# Side-chain requirements of a minibinder against an MgtE N-terminal domain protein

The target comes from a gammaproteobacterial protein containing the N-terminal domain of the magnesium transporter MgtE: ELTRLVNSLPAADVADTLESLPPDERHVLWALVSEEKRGQTLVEASETVWDSLISGMSDKELLDALRTLDIDDQIYLGQYLPRNLMGRLLTYMAPADRDRVREVIRYGKHTVGAMMDFEIITIRPEV

The starting design is a 75-residue minibinder: PSVPELVAEIRDEVRRSRRAARGLGRSSRRRARRRRRPTLAAYGRELSPVLRAAFGDSEEALILTIYILLAIMAA

The two are predicted to dock like this:
């Protein structure tokens, strides 16, 4: 009954409800959100909700939720993922998309945007 | 504040935000929702304790809180 109501609403409305709940009560509502809707619901939410929900999600659950999103939303939300899960998300992408996302992430951490100069990125994620 | 007062305040804030966002693109609607969320969070945090006081610290109070908020969003 409640599960049907939750999943009949737009993801934005579910996100607003998550925001309105105390952080320690959000997991009850989140458990009712279908796997198909979780990605979009996270995109519509704020960082506060992301922090409270993502810590309780397995790597598989996070990757599955993000894989339902278009590439722009994956990039947007992927920059907030813990445990370097963005790298794992990239393995599901076509090679051209993967290369483009890697460049966006590298530039996004340093951010220049308007110049489009790849030499500005100074951070290397190794070792 | 009483439950009816909290429900009315949450409903009015959601309606106000939705009116302000009508005709906006996807990213602008997201920004509008983000602006209202501190107010919604404050009211929502008041609603849950009031229901727990009336029904005890039980799953019933939590489920009712969730149901009320979802019903407001659906309206």
């Amino acid at each position: 009954e409640l599960t049907r109501l939750v999943n009949s609403l737009p993801a934005a409305d579910v996100a607003d409800t998550l925001e309105s709940l105390p952080p320690d009560e959000r997991h009850v509502l989140w458990a009712l959100v279908s796997e198909e809707k979780r990605g979009q619901t996270l995109v519509e939410a704020s960082e506060t909700v992301w922090d409270s929900l993502i810590s309780g999600m397995s790597d598989k659950e996070l990757l599955d939720a993000l894989r339902t999103l278009d590439i722009d939303d994956q990039i947007y939300l992927g920059q907030y993922l813990p445990r370097n899960l963005m790298g794992r998300l990239l393995t599901y992408m076509a090679p051209a998309d993967r290369d483009r996302v890697r460049e966006v992430i590298r530039y996004g951490k340093h951010t220049v945007g308007a110049m489009m100069d790849f030499e500005i990125i100074t951070i290397r994620p190794e070792v | 504040p009483s439950v009816p007062e909290l429900v009315a305040e949450i409903r009015d804030e959601v309606r106000r935000s939705r009116r302000a966002a009508r005709g906006l693109g996807r990213s602008s609607r997201r920004r509008a929702r983000r602006r209202r969320r501190p107010t919604l969070a404050a009211y929502g945090r008041e609603l849950s304790p009031v229901l727990r006081a009336a029904f005890g610290d039980s799953e019933e109070a939590l489920i009712l809180t969730i149901y009320i908020l979802l019903a407001i969003m659906a309206a």

The site is largely helical and has two chemically distinct parts. A hydrophobic patch, including target Leu2, Leu5, Leu9, Leu21, Val28 and Leu29, receives binder helix 3. An acidic surface, including target Asp13, Asp16, Glu19, Glu25, Glu44 and Asp73, pairs with arginines from binder helices 1 and 2.

All structures and binding changes are computed rather than measured, and reflect how a prediction model assesses each interface. Residues below belong to the binder unless identified as the target's.

## The hydrophobic patch and neighbouring target Asp13

The Arg18Gln+Tyr67Trp+Leu70His mutant is predicted to engage the target far less strongly than the parent sequence, the best design so far and here the starting one. In the parent, Arg18 forms a salt bridge with target Asp13, Tyr67 lies against target Leu2 and Leu5, and Leu70 contacts target Leu2, Leu5, Leu9 and Thr17. The mutant cannot be placed reliably. A polar histidine may suit this patch poorly, but its effect is not isolated.

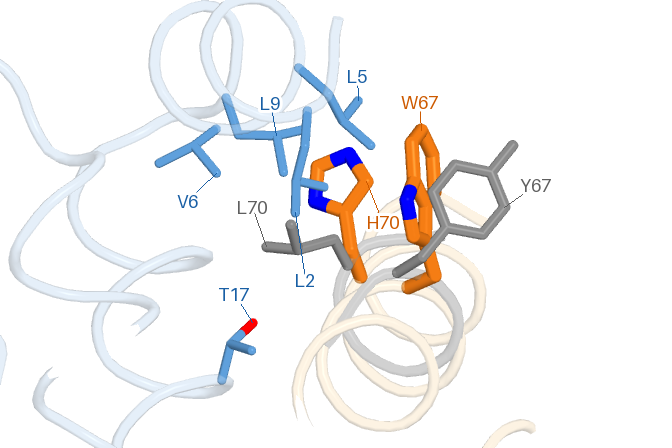
Leu70His and Tyr67Trp are laid onto the parent pose near target Leu2, Leu5, Leu9 and Thr17, with old side chains gray, new ones orange and target residues blue. In every panel, a dashed line is a polar contact in that particular model; a bond that most other predictions lack is treated as absent in the text.

Applied alone to the parent sequence, Arg18Gln disfavors predicted binding. Glutamine is polar but uncharged, so it cannot keep the salt bridge to target Asp13. No dependable pose emerges, but the result suggests that this charge pair helps position the binder.

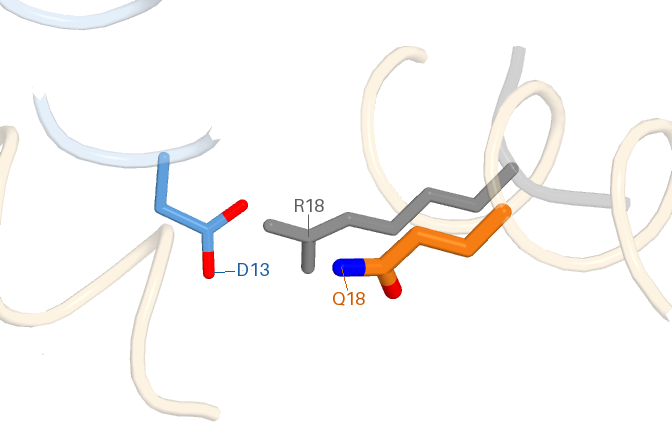
Arg18Gln is shown with target Asp13.

As a variant of the parent sequence, Arg26Ile+Leu62Met+Leu70Ser is expected to be a much weaker binder. In the parent, Arg26 pairs with target Asp73 and Leu62 rests on target Glu25 and Val28, whereas the mutant's placement is uncertain. Small, polar serine would probably leave Leu70's hydrophobic site unfilled, although the other mutations may contribute.

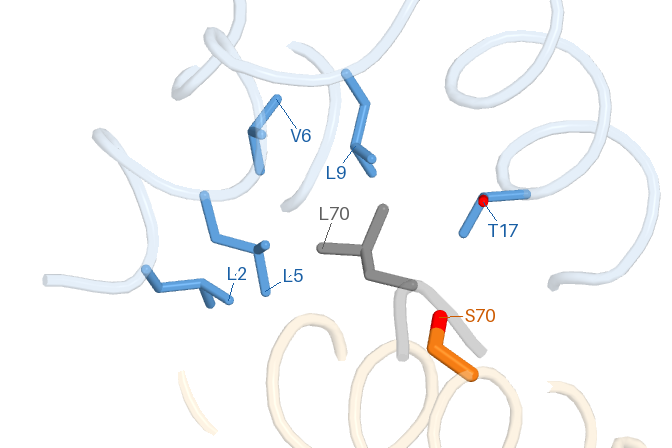
Leu70Ser is overlaid on the parent pose beside target Leu2, Leu5, Val6, Leu9 and Thr17.

The Asp12Ala+Arg31Ala+Leu62Pro mutant engages the target more strongly in the model, and becomes the parent sequence. Positions 12 and 31 make no lasting target contact before or after. Pro62 keeps the contact with target Glu25 but not Val28, and Arg52 gains a salt bridge to target Asp24. Alanine favors helices, and proline can suit a helix's first turn, so the benefit may be conformational. No single mutation can be credited.

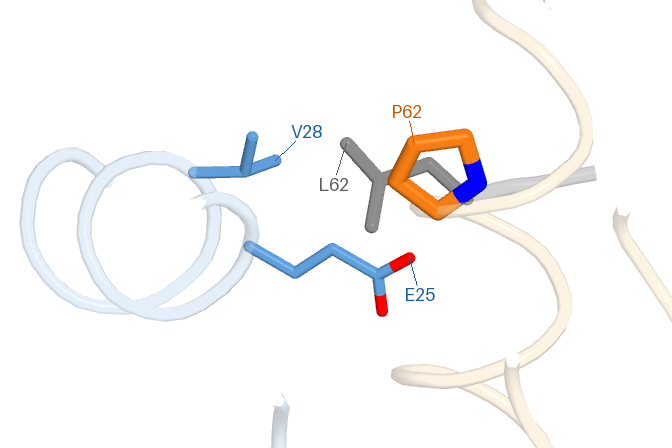
Leu62Pro is shown beside target Glu25 and Val28.

Applied to this new parent, Arg34Met+Pro62Tyr+Leu70Trp strongly disfavors computed binding. Methionine cannot reproduce Arg34's hydrogen bonds to target Tyr76 and the target Ala45 backbone, and tyrosine replaces the compact proline at target Glu25. Tryptophan may be too large for Leu70's place among target Leu5, Val6, Leu9 and Thr17. Without a reliable pose, these explanations remain inferences.

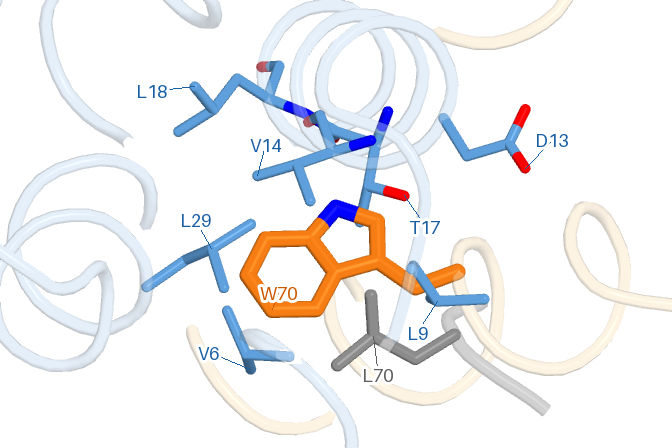
Leu70Trp is superimposed on the parent pose among target Val6, Leu9, Val14, Thr17, Leu18 and Leu29.

## The target helix from Asp13 to Leu21

Compared with the parent sequence, Arg18Met+Leu69Phe+Met73Asp is predicted to be a weaker binder. Met18 loses the bridge to target Asp13, and Phe69 retains target Thr17 and Ser20 but loses target Leu21. Where Met73 lay against target Asp13 and Asp16, Asp73 hydrogen-bonds to target Thr17 but brings negative charge near target Asp16. Arg26 and Arg30 also lose bridges to target aspartates, so poorer charge matching is a plausible cause.

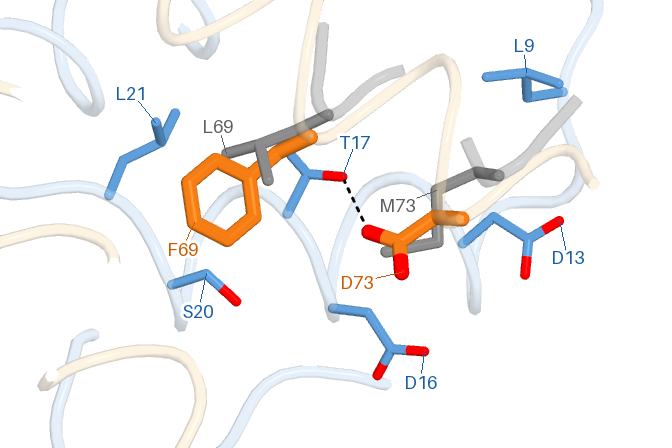
Met73Asp and Leu69Phe are shown with target Asp13, Asp16, Thr17, Ser20 and Leu21.

The Leu40Phe+Leu69Met+Ala74Ile mutant is modelled as engaging the target far less strongly than the parent. Phe40 preserves the contact with target Asp16, and Ile74 packs against target Leu5 and Leu9, which alanine scarcely reached. Met69, however, only grazes target Thr17 and Ser20 and loses target Leu21. Looser packing there may outweigh the new contacts at position 74.

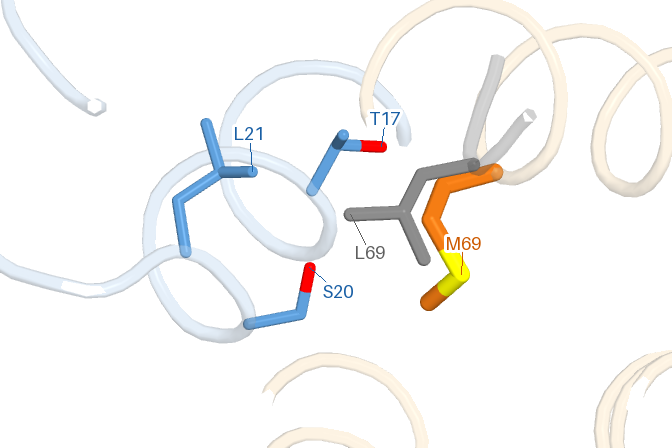
Leu69Met is shown against target Thr17, Ser20 and Leu21.

## The acidic surface and the region around target Leu21

Applied to the parent sequence, Arg26Tyr+Arg30Tyr+Arg45Gln is roughly binding-neutral in the prediction and is not carried forward. Tyr26 gives up bridges to target Asp70 and Asp73, while Tyr30 trades bridges to target Glu44 and Asp73 for a hydrogen bond to the latter and packing against target Tyr76. Gln45 keeps the backbone hydrogen bond with target Ser20, adds one to the target Glu19 backbone and removes a positive charge near target Arg26. Arg29 now pairs with target Asp70 and Asp73, which suggests that neighbouring arginines can substitute for one another.

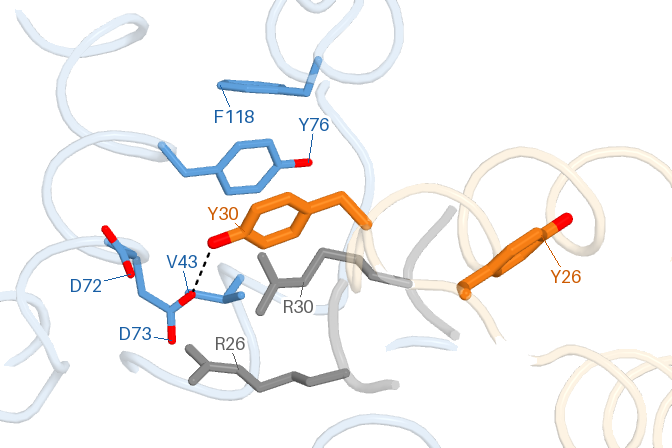
Arg30Tyr and Arg26Tyr are shown near target Val43, Asp72, Asp73 and Tyr76, with the parent binder laid onto the mutant pose.

As a variant of the parent sequence, Ile66Val is computed to be a much weaker binder. Ile66 contacts target Leu2, Leu21, Val28 and Leu29. Valine, one carbon smaller, no longer reaches target Leu2 and touches target Glu25 instead. Farther away, Arg30 loses its bridge to target Asp73 and Arg34 its hydrogen bonds, so underfilling this site may shift the whole binder.

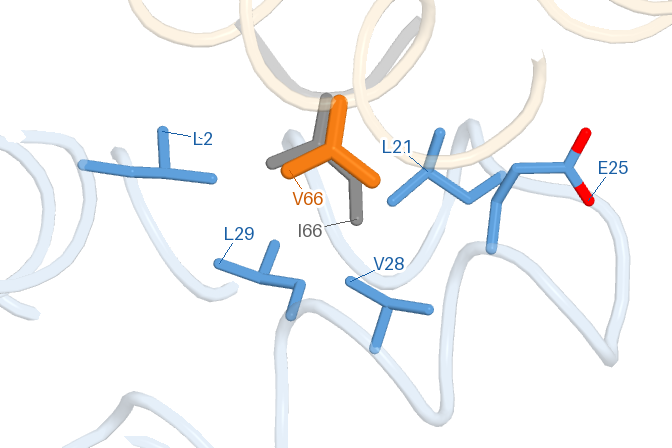
Ile66Val is shown among target Leu2, Leu21, Glu25, Val28 and Leu29.

The Arg45Ile mutant is expected to engage the target far less strongly than the parent. Arg45 makes a backbone hydrogen bond with target Ser20, and the mutant has no well-defined pose. Since glutamine is tolerated here, at least in combination, lost charge seems an insufficient explanation. A nonpolar, β-branched side chain may instead disturb the close approach of the two backbones.

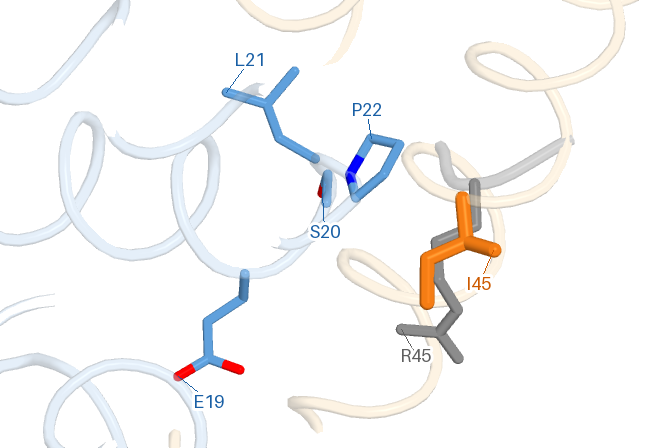
Arg45Ile is laid onto the parent pose beside target Glu19, Ser20, Leu21 and Pro22.

Introduced into the parent sequence, Arg18Glu+Arg33Phe+Arg45Lys strongly disfavors predicted binding. Glu18 would face the like charge of target Asp13, and phenylalanine cannot preserve the bridge to target Glu44 made by Arg33, which also rests on target Ala12. Lys45 conserves the charge near target Ser20. The mutant cannot be positioned with confidence, but the outcome agrees with the other replacements of Arg18.

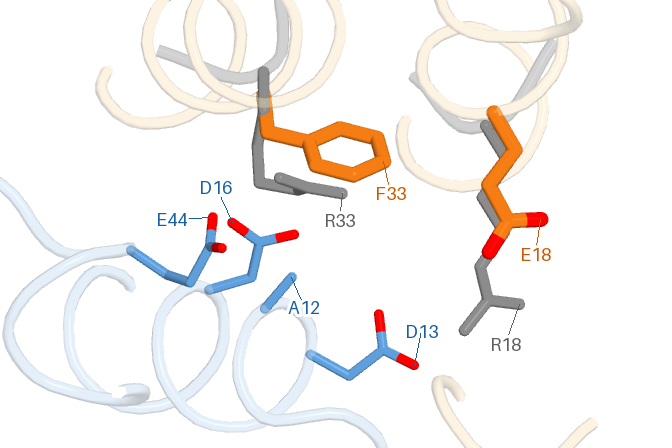
Arg33Phe and Arg18Glu are overlaid on the parent pose with target Ala12, Asp13, Asp16 and Glu44.

Relative to the parent sequence, Arg26Asn+Arg33Trp+Arg52Lys is modelled as a much weaker binder. Asn26 loses the bridges to target Asp70 and Asp73, and Trp33 leaves target Ala12 and Glu44 to pack against and hydrogen-bond with target Asp16. Lys52 still pairs with target Asp24 and Glu25, though without packing against the latter. No arginine takes over the lost bridges here, which may explain the decline.

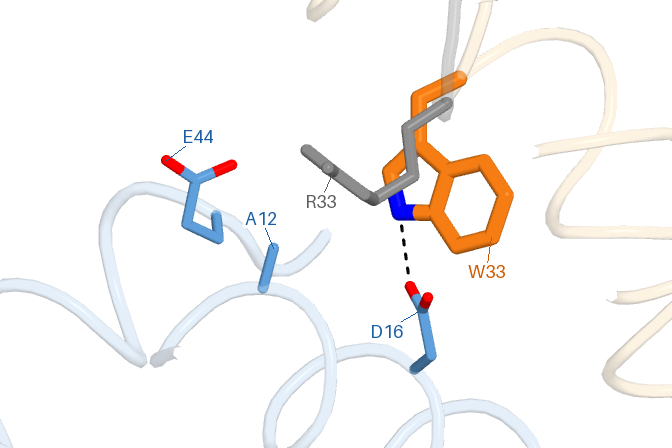
Arg33Trp is shown with target Ala12, Asp16 and Glu44.

## The binder's C-terminal helix and the contacts at target Asp16

The Ala75Ser mutant is predicted to engage the target more strongly than the parent, and becomes the new parent sequence. Neither residue at this terminal position touches the target consistently. Elsewhere, Arg33 loses its bridge to target Glu44 and Ile63 its contact with target Leu2. The contacts do not explain the gain.

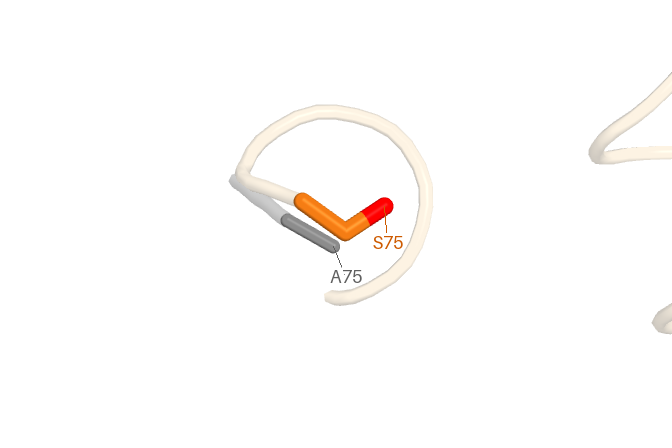
Ala75Ser is shown with no target residue close enough to be drawn.

Applied to this parent, Leu40Arg strongly disfavors modelled binding. Leu40 lies against target Asp16, and arginine keeps that contact while adding a salt bridge. The contacts leave the loss unexplained, but show that an extra charge pair need not improve a design.

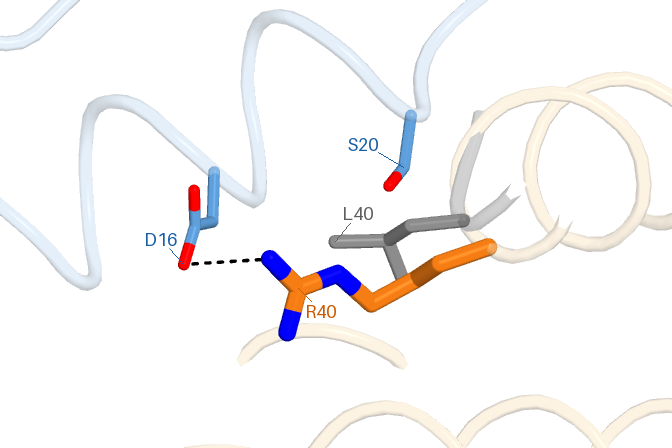
Leu40Arg is shown beside target Asp16 and Ser20.

As a variant of the parent sequence, Met73Phe is expected to bind much more weakly. Met73 lies across target Leu9, Asp13 and Asp16, whereas phenylalanine exchanges target Leu9 for Thr17. Although other contacts form, Leu40 leaves target Asp16 and Arg45 loses its backbone bond to target Ser20. The rigid ring probably fits this surface less well than flexible methionine.

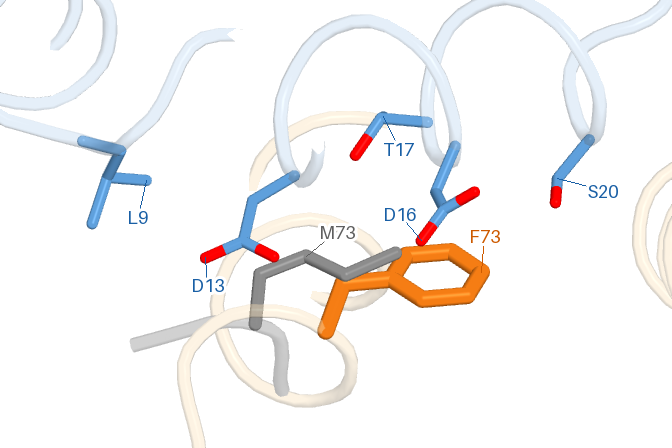
Met73Phe is shown with target Leu9, Asp13, Asp16, Thr17 and Ser20.

The Ile66Val mutant of the parent carrying Ser75 is predicted to engage the target far less strongly than that parent. Valine again loses target Leu2 and meets target Glu25. This time Arg30 loses its bridge to target Glu44 and Arg45 its backbone bond to target Ser20. The same outcome in both backgrounds supports a need for isoleucine's extra reach.

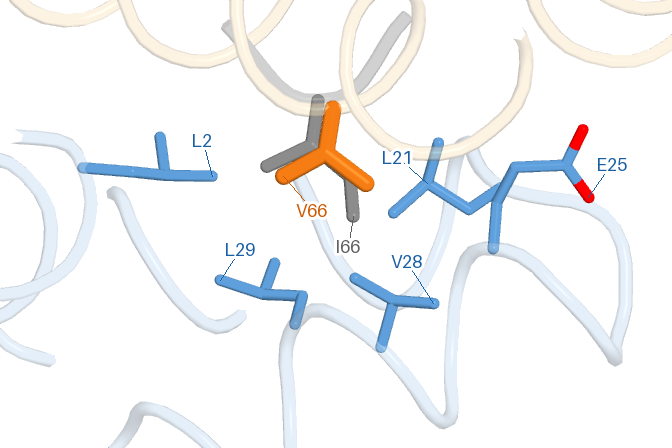
Ile66Val is shown with target Leu2, Leu21, Glu25, Val28 and Leu29.

## The interface as a whole

The best design carries Asp12Ala+Arg31Ala+Leu62Pro+Ala75Ser, has a confidently modelled interface and is predicted to bind far better than the starting design: PSVPELVAEIRAEVRRSRRAARGLGRSSRRAARRRRRPTLAAYGRELSPVLRAAFGDSEEAPILTIYILLAIMAS

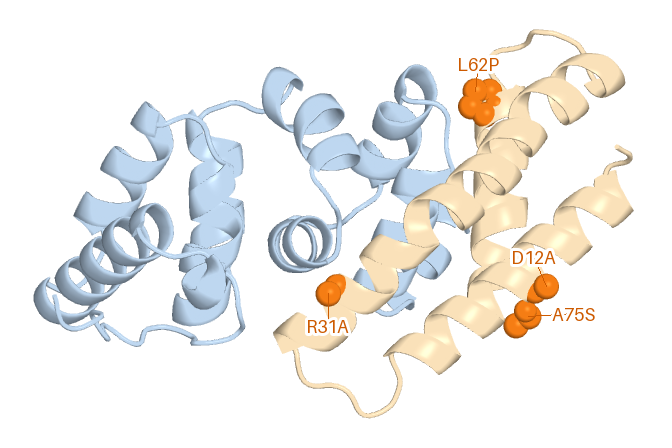
The final complex is shown with the target pale blue, the binder pale orange and side chains that differ from the start as orange spheres.

The predictions favor closely fitted aliphatic side chains along helix 3. The evidence is clearest for isoleucine at 66, spanning target Leu2 and Leu21, and flexible methionine at 73. Leucines at 69 and 70 also appear preferred, although they are only replaced in combination. Smaller, polar or aromatic substitutes at these positions accompany weaker predicted binding wherever they are tried.

On the acidic surface, the predictions favor arginine at 18, opposite target Asp13, and a long polar side chain such as arginine or glutamine at 45. Arg33, Arg34, Arg37 and Arg52 supply further polar contacts whose individual value is untested, while Arg26 and Arg30 seem replaceable when a neighbour takes over their pairing. Isoleucine at 45 and arginine at 40 are best avoided. The predicted gains come from compact residues at the edge of the interface or outside it, with the central side chains left intact.